Mutating a minibinder against TdcF

The target was the TdcF protein from Gammaproteobacteria.

Target sequence: MNKTVKKSILVAAAAALFSANSFAEVTRHALPNNNPFPISRAVEVTPDTTLIFHAGMTPGPVNPDAEKGSREYYGDTETQALSVFKRLESSFKDLGVDFGDVVKMQVFMVGDPTMDGKMDFGGFMKAYTKYFGTKEQPNKPSRSAFQIAGLAGGPNMLIEIEVVLAKPE

Starting binder sequence: DENQWYILASFKDKETGYFEWLLEKGGKEYLWSSGDEEPKEITDPEERAEVLKAILEDKLEEEN

The two are predicted to dock like this:
């Protein structure tokens, strides 16, 4: 009873001490050199925080009466990014989170024929900065944004956005 | 927070093709172009008026 019981008590006490020092929290590390670009260098999340891995979101039509899948149907990259963010907003409400809870973002962009096949990063950024880094929502995710060959929605679908959120509480 | 950057607006400069951000930090306004390393504080009222005009023009094009 003696040494085995004492070891179990010490292990339980050590576990309690580690648990007492653990907090659910999100720490956002800024870019170096006072860089105002609206992303975090890194986002640190403690193990007891609930993470939500959201599926990639694609745009809906901006002009639903246009030919399905056409350029007019989806609009340019900025228009499609706004559609994606509005659709994410709806999903976030259902999940009990919001844009301030986003800790990671991946942005998949297809080259725009009107820009010599280059991704329209500026158009995406105009939409992004309506939701992130504002006075109303100052939190910024860590983020990757890059060009890909195509999306499943066809050649005029120019963007898909995938996020991870840290649920508050 | 006085030490945090906020995005006030973004727009495309028609002459350069660069994207510009109007930023705020510590109650001061800054213009930041995609080609620049650092934001430039806006202290000249004429420059501020030019920036606001550019923002309005870009916004009107979005609505049309």
């Amino acid at each position: 009873m003696n040494k085995t019981v004492k070891k179990s008590i010490l292990v339980a006490a050590a576990a309690a001490l580690f648990s007492a020092n653990s907090f659910a929290e999100v720490t956002r590390h800024a870019l170096p050199n006072n860089n105002p670009f609206p992303i975090s260098r890194a986002v640190e999340v403690t193990p007891d925080t609930t993470l939500i891995f959201h599926a990639g979101m694609t745009p809906g039509p901006v002009n639903p009466d246009a030919e399905k899948g056409s350029r007019e149907y989806y609009g340019d990259t900025e228009t499609q990014a706004l559609s994606v963010f509005k659709r994410l907003e709806s999903s976030f409400k259902d999940l009990g989170v919001d844009f301030g809870d986003v800790v990671k973002m991946q942005v998949f962009m297809v080259g725009d024929p009107t820009m010599d096949g280059k991704m329209d990063f500026g158009g995406f950024m105009k939409a992004y900065t309506k939701y992130f880094g504002t006075k109303e929502q100052p939190n910024k995710p860590s983020r990757s944004a890059f060009q890909i060959a195509g999306l499943a929605g066809g050649p005029n679908m120019l963007i898909e956005i995938e996020v991870v959120l840290a649920k508050p509480e | 927070d006085e030490n945090q950057w906020y995005i006030l607006a973004s727009f495309k400069d028609k002459e350069t093709g660069y994207f510009e951000w109007l930023l705020e930090k510590g109650g001061k306004e800054y213009l930041w172009s995609s080609g620049d390393e650092e934001p430039k504080e806006i202290t000249d009222p004429e420059e501020r008026a030019e920036v606001l005009k550019a923002i309005l023009e870009d916004k009107l094009e979005e609505e049309n």

Every structure and outcome described here came from computational prediction rather than measurement.

Trial 1. S10M+L23K on the binder sent predicted binding far below that of the parent sequence, here the starting design. The binder's Ser10 had hydrogen-bonded to the target's Thr129, and its Leu23 had rested against target Pro36. The variant could not be placed reliably, so its contacts were unknown. Losing the hydroxyl or bringing a charge near a nonpolar ring could each have hurt.

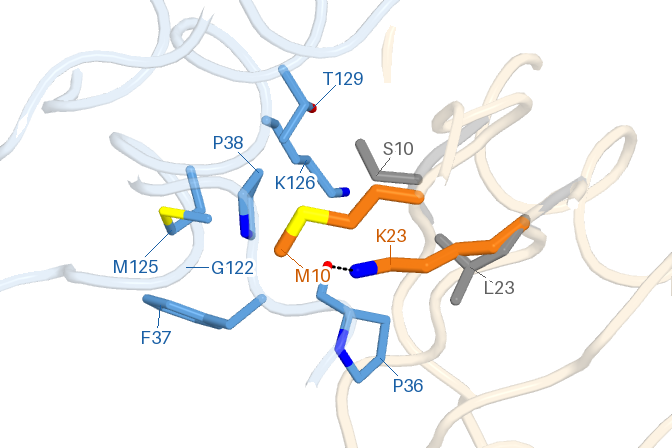
S10M and L23K near target Pro36 and Thr129, with old side chains in gray, new ones in orange and target residues in blue. Dashes in these pictures mark polar contacts in a single prediction; the text goes by what most predictions agree on, which may be fewer bonds.

Trial 2. What Y6T+E62K did to predicted binding was reduce it sharply. In the parent sequence, Tyr6 lay against target Lys135 and Pro138, while Glu62, on the binder's helix, formed salt bridges with target Lys126 and Lys130. No dependable complex emerged, perhaps because threonine covered less surface or because the new lysine faced like charges.

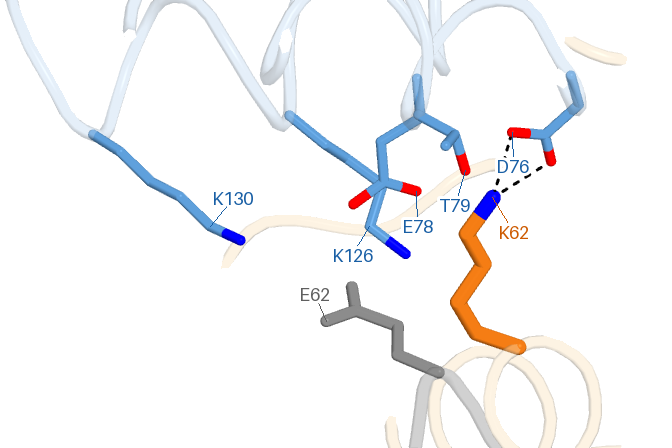
E62K among target Asp76, Glu78, Lys126 and Lys130.

Trial 3. In the Q4A+Y6V+W32F+K53A variant, predicted recognition of the target was far poorer than in the parent sequence. Binder Gln4 had hydrogen-bonded to the backbone of target Pro138, and binder Trp32 had covered target Pro36 and Phe37, while Lys53 had no regular partner. These side chains all shrank along with Tyr6, and the variant's uncertain placement left the cause unresolved.

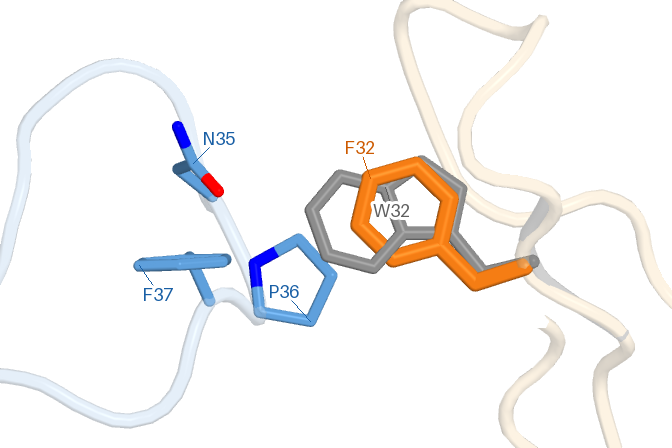
W32F, overlaid on the parent's pose, beside target Pro36 and Phe37.

Trial 4. D13N+F19Y moved predicted binding up, and the variant became the parent sequence. Binder position 13 made no lasting target contact before or after. Tyr19, on the second strand, lay against the target's helical Gly122 and Lys126, just as phenylalanine had. The contacts did not reveal whether the added hydroxyl or the removed negative charge mattered.

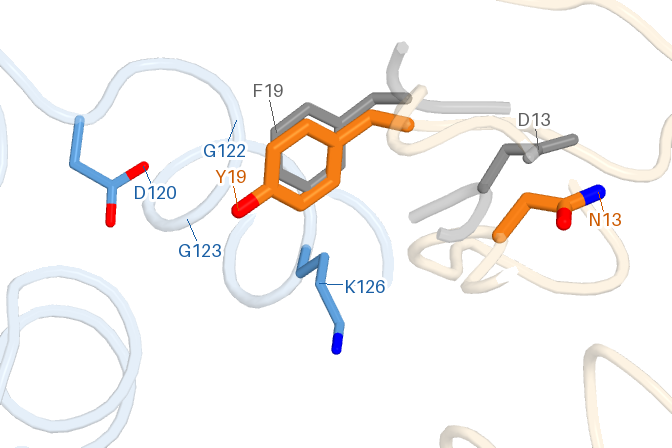
F19Y and D13N, shown with target Gly122, Gly123 and Lys126.

Trial 5. The effect of Y19S on predicted binding was a large reduction from the new parent sequence. Serine only grazed target Gly122 and lost the packing against Lys126. Glycine leaves a helix surface exposed for a broad ring to cover, and serine was probably too short to do so.

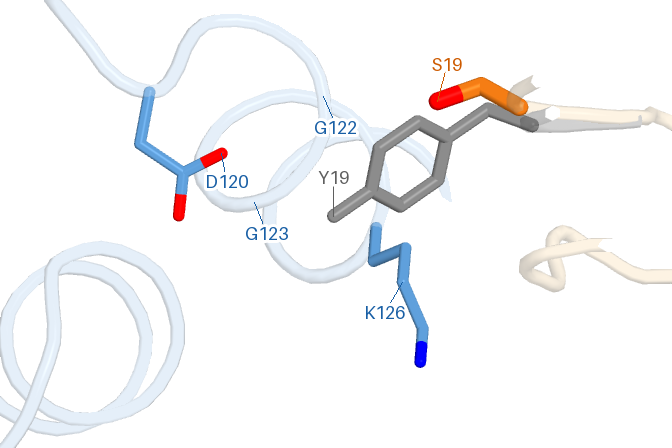
Y19S opposite target Gly122 and Lys126.

Trial 6. With F11D+D58H, modelled recognition was much poorer than in the parent sequence. Binder Phe11 had merely brushed target Lys126, and Asp11 formed a salt bridge with it. Meanwhile, His58 gave up the helix's bridge to that same lysine, and binder Ile7 lost its packing on target Gly133. A salt bridge from a new position apparently could not make up for what was removed.

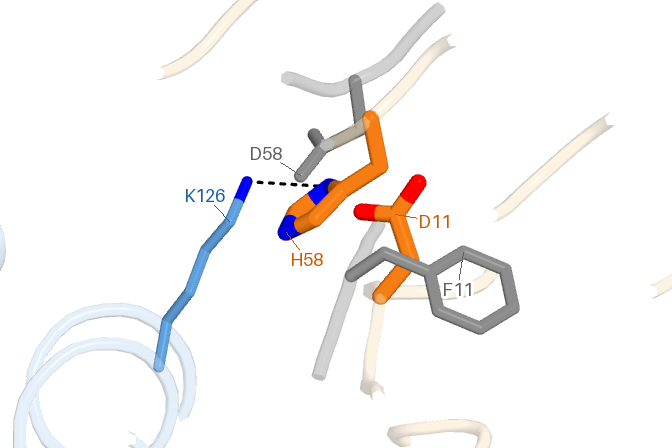
D58H and F11D around target Lys126.

Trial 7. K25A brought predicted binding down from the parent sequence. Lys25, on the binder's second strand, had only light contact with target Asn34 in this parent, and alanine had no persistent contact. A long polar side chain may have been useful for reaching that loop, as its hydrogen bond in the starting design suggested.

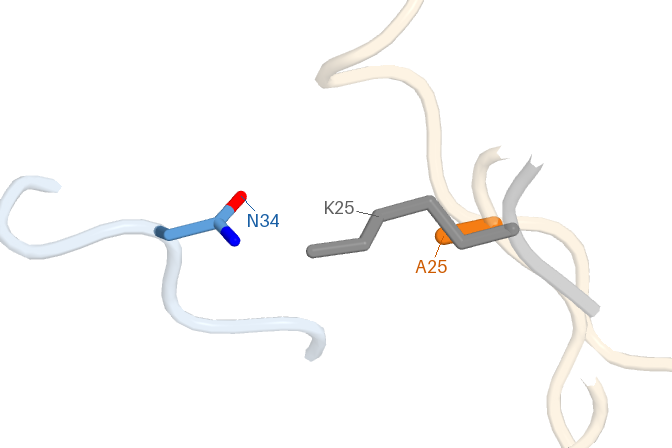
K25A beside target Asn34.

Trial 8. What Q4T+I7N+W32M+E62W did to computed binding was cut it far below the parent sequence. Binder Asn7 kept the backbone hydrogen bond to target Gly133 and the contact with Thr129, but no longer packed against Pro38 or Gly133. Met32 lost target Phe37, Trp62 lost the bridges to target Lys126 and Lys130, and Thr4 made no regular contact. Nonpolar packing and charge pairing suffered together, so no single mutation could be blamed.

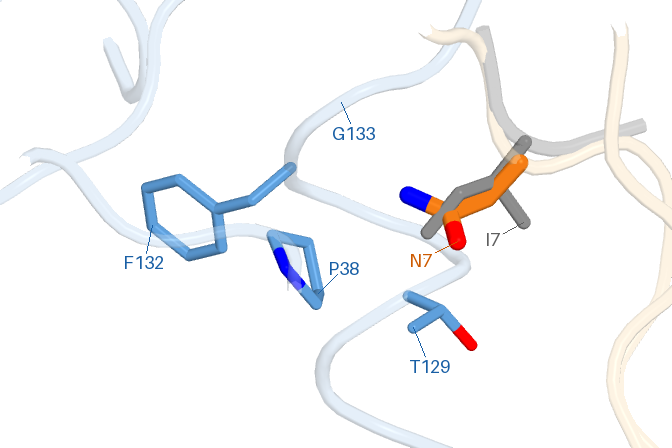
I7N near target Pro38, Thr129 and Gly133.

Trial 9. In the W21N variant, predicted recognition was about equal to that of the parent sequence, which was retained. Trp21, on the binder's second strand, had leaned on target Met125, whereas asparagine just reached Thr129. Binder Gln4 regained its hydrogen bond to the backbone of target Pro138, possibly offsetting a small loss.

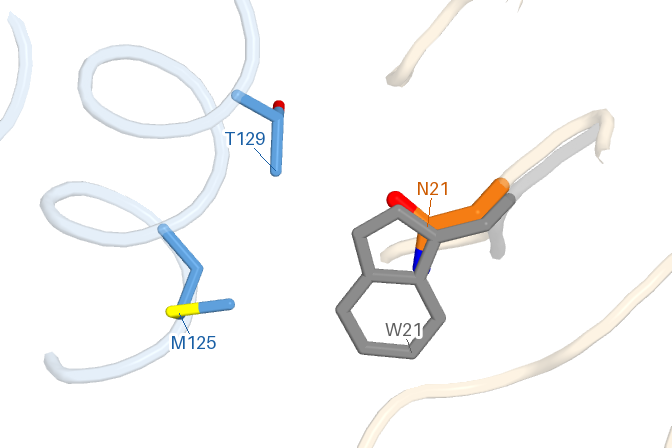
W21N facing target Met125 and Thr129.

Trial 10. W32L lowered predicted binding relative to the parent sequence. From the binder's third strand, tryptophan had spanned target Pro36 and Phe37, while leucine only skimmed Pro36. Aromatic faces pack well against proline and phenylalanine rings, so this site seemed to need breadth as well as hydrophobicity.

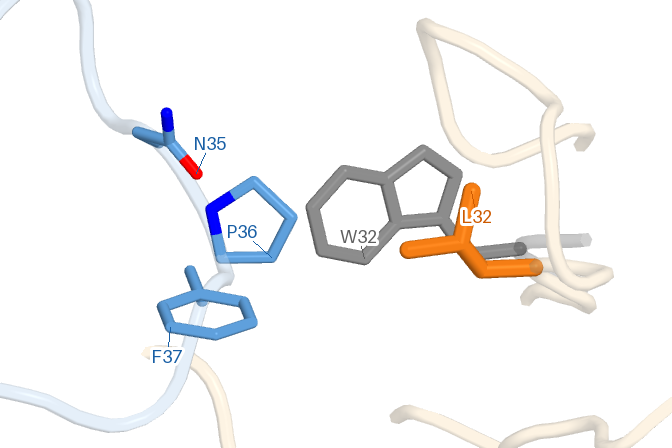
W32L beside target Pro36 and Phe37.

Trial 11. What W21V did to predicted binding was essentially nothing, and the parent sequence stayed. Valine lost the packing against target Met125 and found no other steady partner. Together with the asparagine result, this suggested that the binder's Trp21 contributed little in this background despite touching the target.

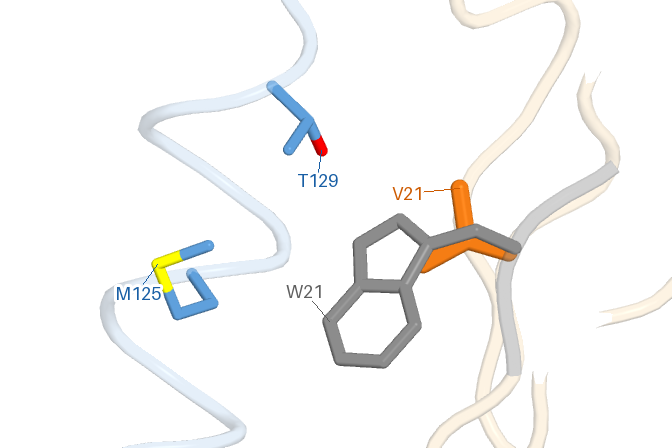
W21V facing target Met125 and Thr129.

Trial 12. For Q4V+K12L, computed recognition was poorer than for the parent sequence. Binder Gln4 had lightly touched target Pro138 and Lys140, and valine kept only the latter contact. Leu12 lost a faint contact with target Lys126. These small changes did not explain the decline, especially as hydrogen bonds appeared elsewhere.

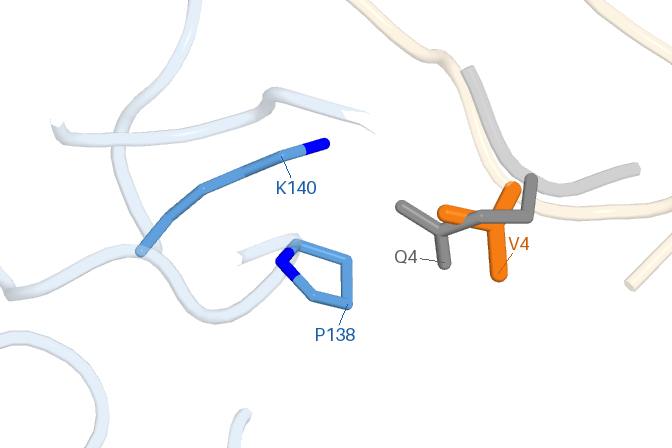
Q4V near target Pro138 and Lys140.

Trial 13. P39A sent predicted binding far up, and the variant became the parent sequence. In this binder loop, proline had packed against target Pro36, which alanine hardly reached. Elsewhere, binder Gln4, Trp5 and Lys25 gained hydrogen bonds to target Pro138, Lys140 and Asn34, respectively. Removing proline's backbone constraint may have let the binder settle better, but each of those bonds had also appeared in variants that brought no gain.

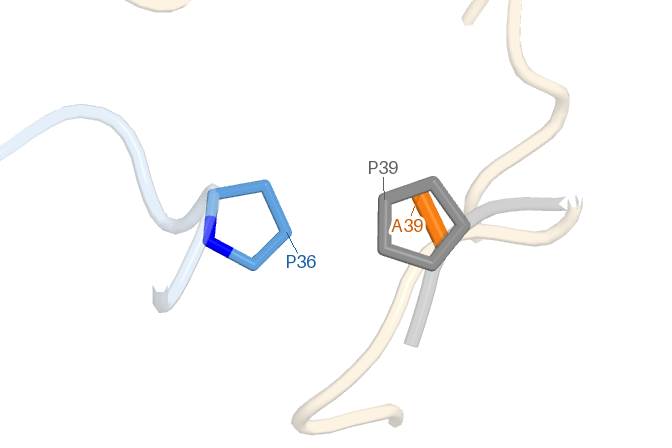
P39A next to target Pro36.

Trial 14. What I7T+S10P+K25R+G35E did to predicted binding was improve it, and all four mutations entered the parent sequence. On the binder's first strand, Thr7 retained target Thr129 and the backbone bond to Gly133 while shedding other packing, and Pro10 settled against target Lys126 and Lys130. Arg25 kept the hydrogen bond to target Asn34 and also packed against it. Glu35 had no stable partner, and binder Leu23 lost its packing on target Pro36. The new packing may have outweighed the losses, although no mutation was tested alone.

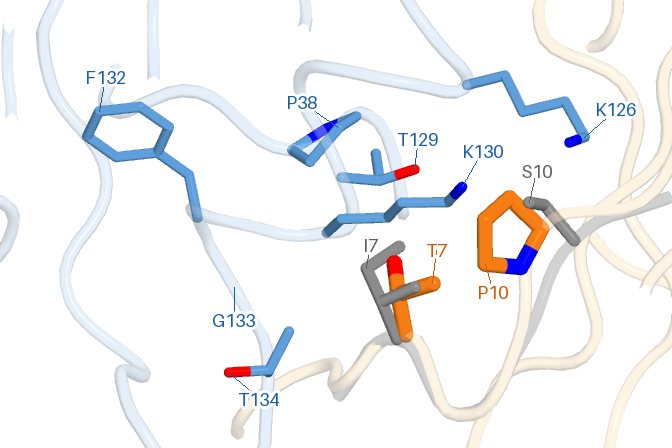
I7T and S10P along target Lys126, Thr129, Lys130 and Gly133.

Trial 15. In the T7I+W21F+E37D+E62K variant, predicted recognition was poorer than in the parent sequence. Binder Ile7 recovered its packing on target Pro38 and Gly133, Phe21 lacked the hydrogen bond that tryptophan now made to target Thr129, and Asp37 remained peripheral. Lys62 paired with target Asp76 and Glu78, replacing glutamate's bridges to Lys126 and Lys130. Relieving the like-charge approach to Glu78 looked attractive, but the gains apparently did not cover the losses.

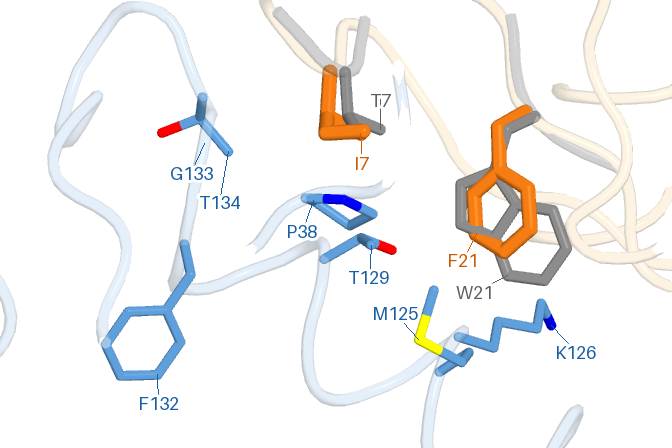
T7I and W21F near target Pro38, Met125, Thr129 and Gly133.

Trial 16. Y19T+E62Q took modelled binding far below the parent sequence. Binder Thr19 still met target Lys126 but left Gly122 and Gly123 uncovered. Gln62 hydrogen-bonded to target Glu78 and Lys130 in place of the salt bridges, and binder Pro10 lost its packing on Lys130. The result echoed Y19S, though removing the charge may also have contributed.

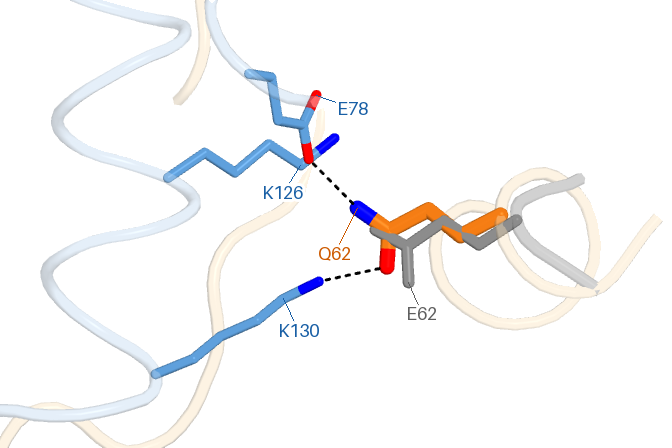
E62Q among target Glu78, Lys126 and Lys130.

Trial 17. The effect of T7I+P10S+R25K+L60I on predicted binding was a steep fall from the parent sequence, with no trustworthy placement. The reversions removed binder residues that had engaged target Thr129, Lys126, Lys130 and Asn34, while Leu60 had made no consistent contact. Yet Ile7, Ser10 and Lys25 had all been present in trial 13. This pointed tentatively to L60I, which put a beta-branched residue in the helix, or to an interplay with Glu35.

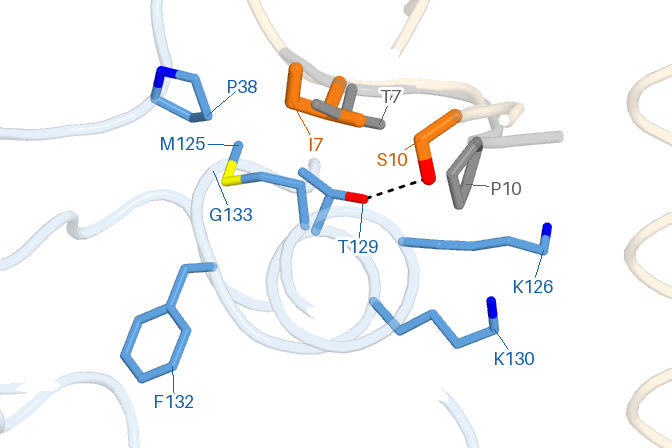
T7I and P10S near target Pro38, Lys126, Thr129 and Lys130.

Trial 18. With F11W+E24I, expected recognition was far poorer than in the parent sequence. Binder Glu24 had formed a salt bridge with target Lys135, which isoleucine could not supply, and Phe11 had only grazed target Lys126. Either the lost charge or crowding by tryptophan could have mattered, but the modelled complex was too uncertain to tell.

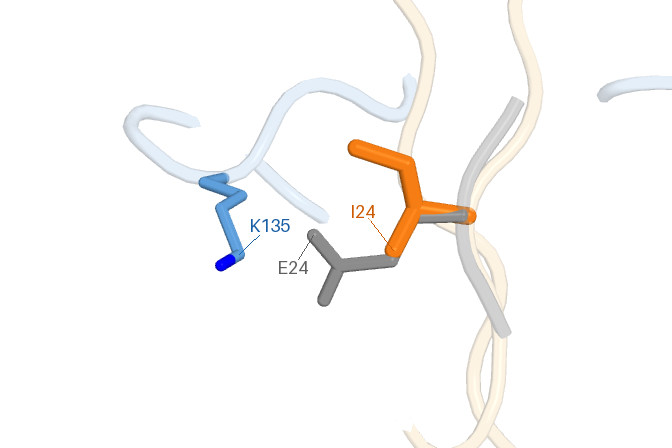
E24I, overlaid on the parent's pose, beside target Lys135.

Trial 19. Y19L+R25Q+E37H+A39M drove predicted binding far down from the parent sequence. Binder Tyr19 had covered target Gly122, Gly123 and Lys126, and Arg25 had held target Asn34, while Glu37 and Ala39 lay at the fringe near target Pro36. The new contacts could not be determined with confidence. Loss of the ring fitted the earlier results at position 19, without isolating the cause.

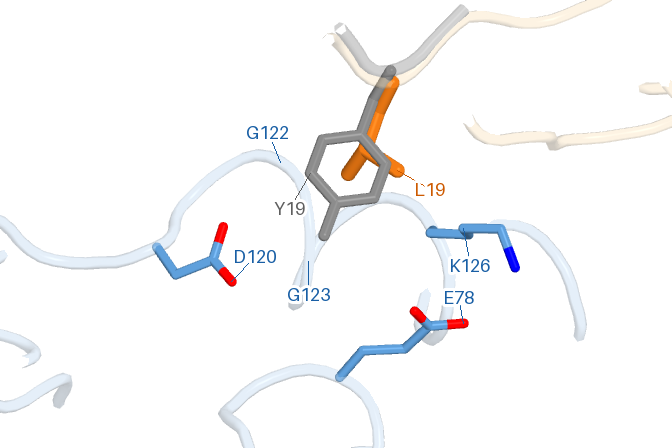
Y19L, overlaid on the parent's pose, near target Gly122, Gly123 and Lys126.

The best design overall came from trial 14 and was predicted to bind far better than the start. It carried I7T+S10P+D13N+F19Y+K25R+G35E+P39A.

Final binder sequence: DENQWYTLAPFKNKETGYYEWLLERGGKEYLWSSEDEEAKEITDPEERAEVLKAILEDKLEEEN

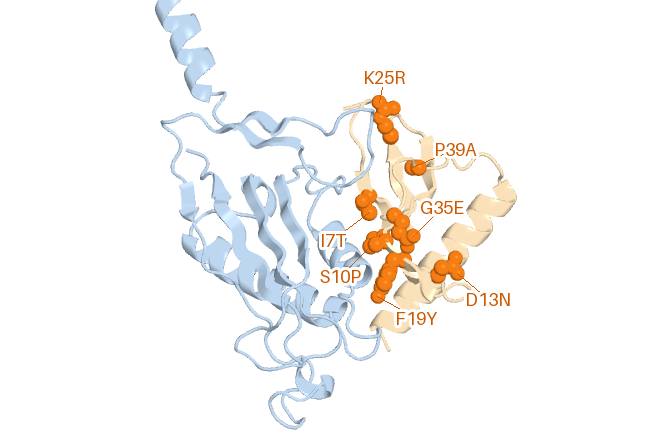
The final complex, with the target in pale blue, the binder in pale orange and side chains that differ from the start as orange spheres.

Against the target's helix, the predictions favored an aromatic ring at binder position 19, with tyrosine covering Gly122, Gly123 and Lys126. They also favored acidic partners for the target's lysines: Asp58 for Lys126, Glu62 for Lys126 and Lys130, and Glu24 for Lys135 in the following loop. Every variant that removed one of these acids fared worse, although always alongside other mutations.

Against the target loop from Asn34 to Pro38, the predictions favored a broad tryptophan at binder position 32, a long basic side chain at 25, and alanine over proline at 39. Binder Trp5 also engaged this loop but was never varied. Along the binder's first strand, the preferred design set Tyr6 against target Lys135 and Pro138, paired the backbone of Thr7 with target Gly133, and laid Pro10 against the helical lysines.

Binder position 21 tolerated smaller residues when changed alone. The changes to avoid, by these predictions, were shrinking the aromatics at 19 and 32, trimming position 25 to alanine and, less certainly, shrinking Tyr6 or neutralizing or reversing the acids that faced the target's lysines.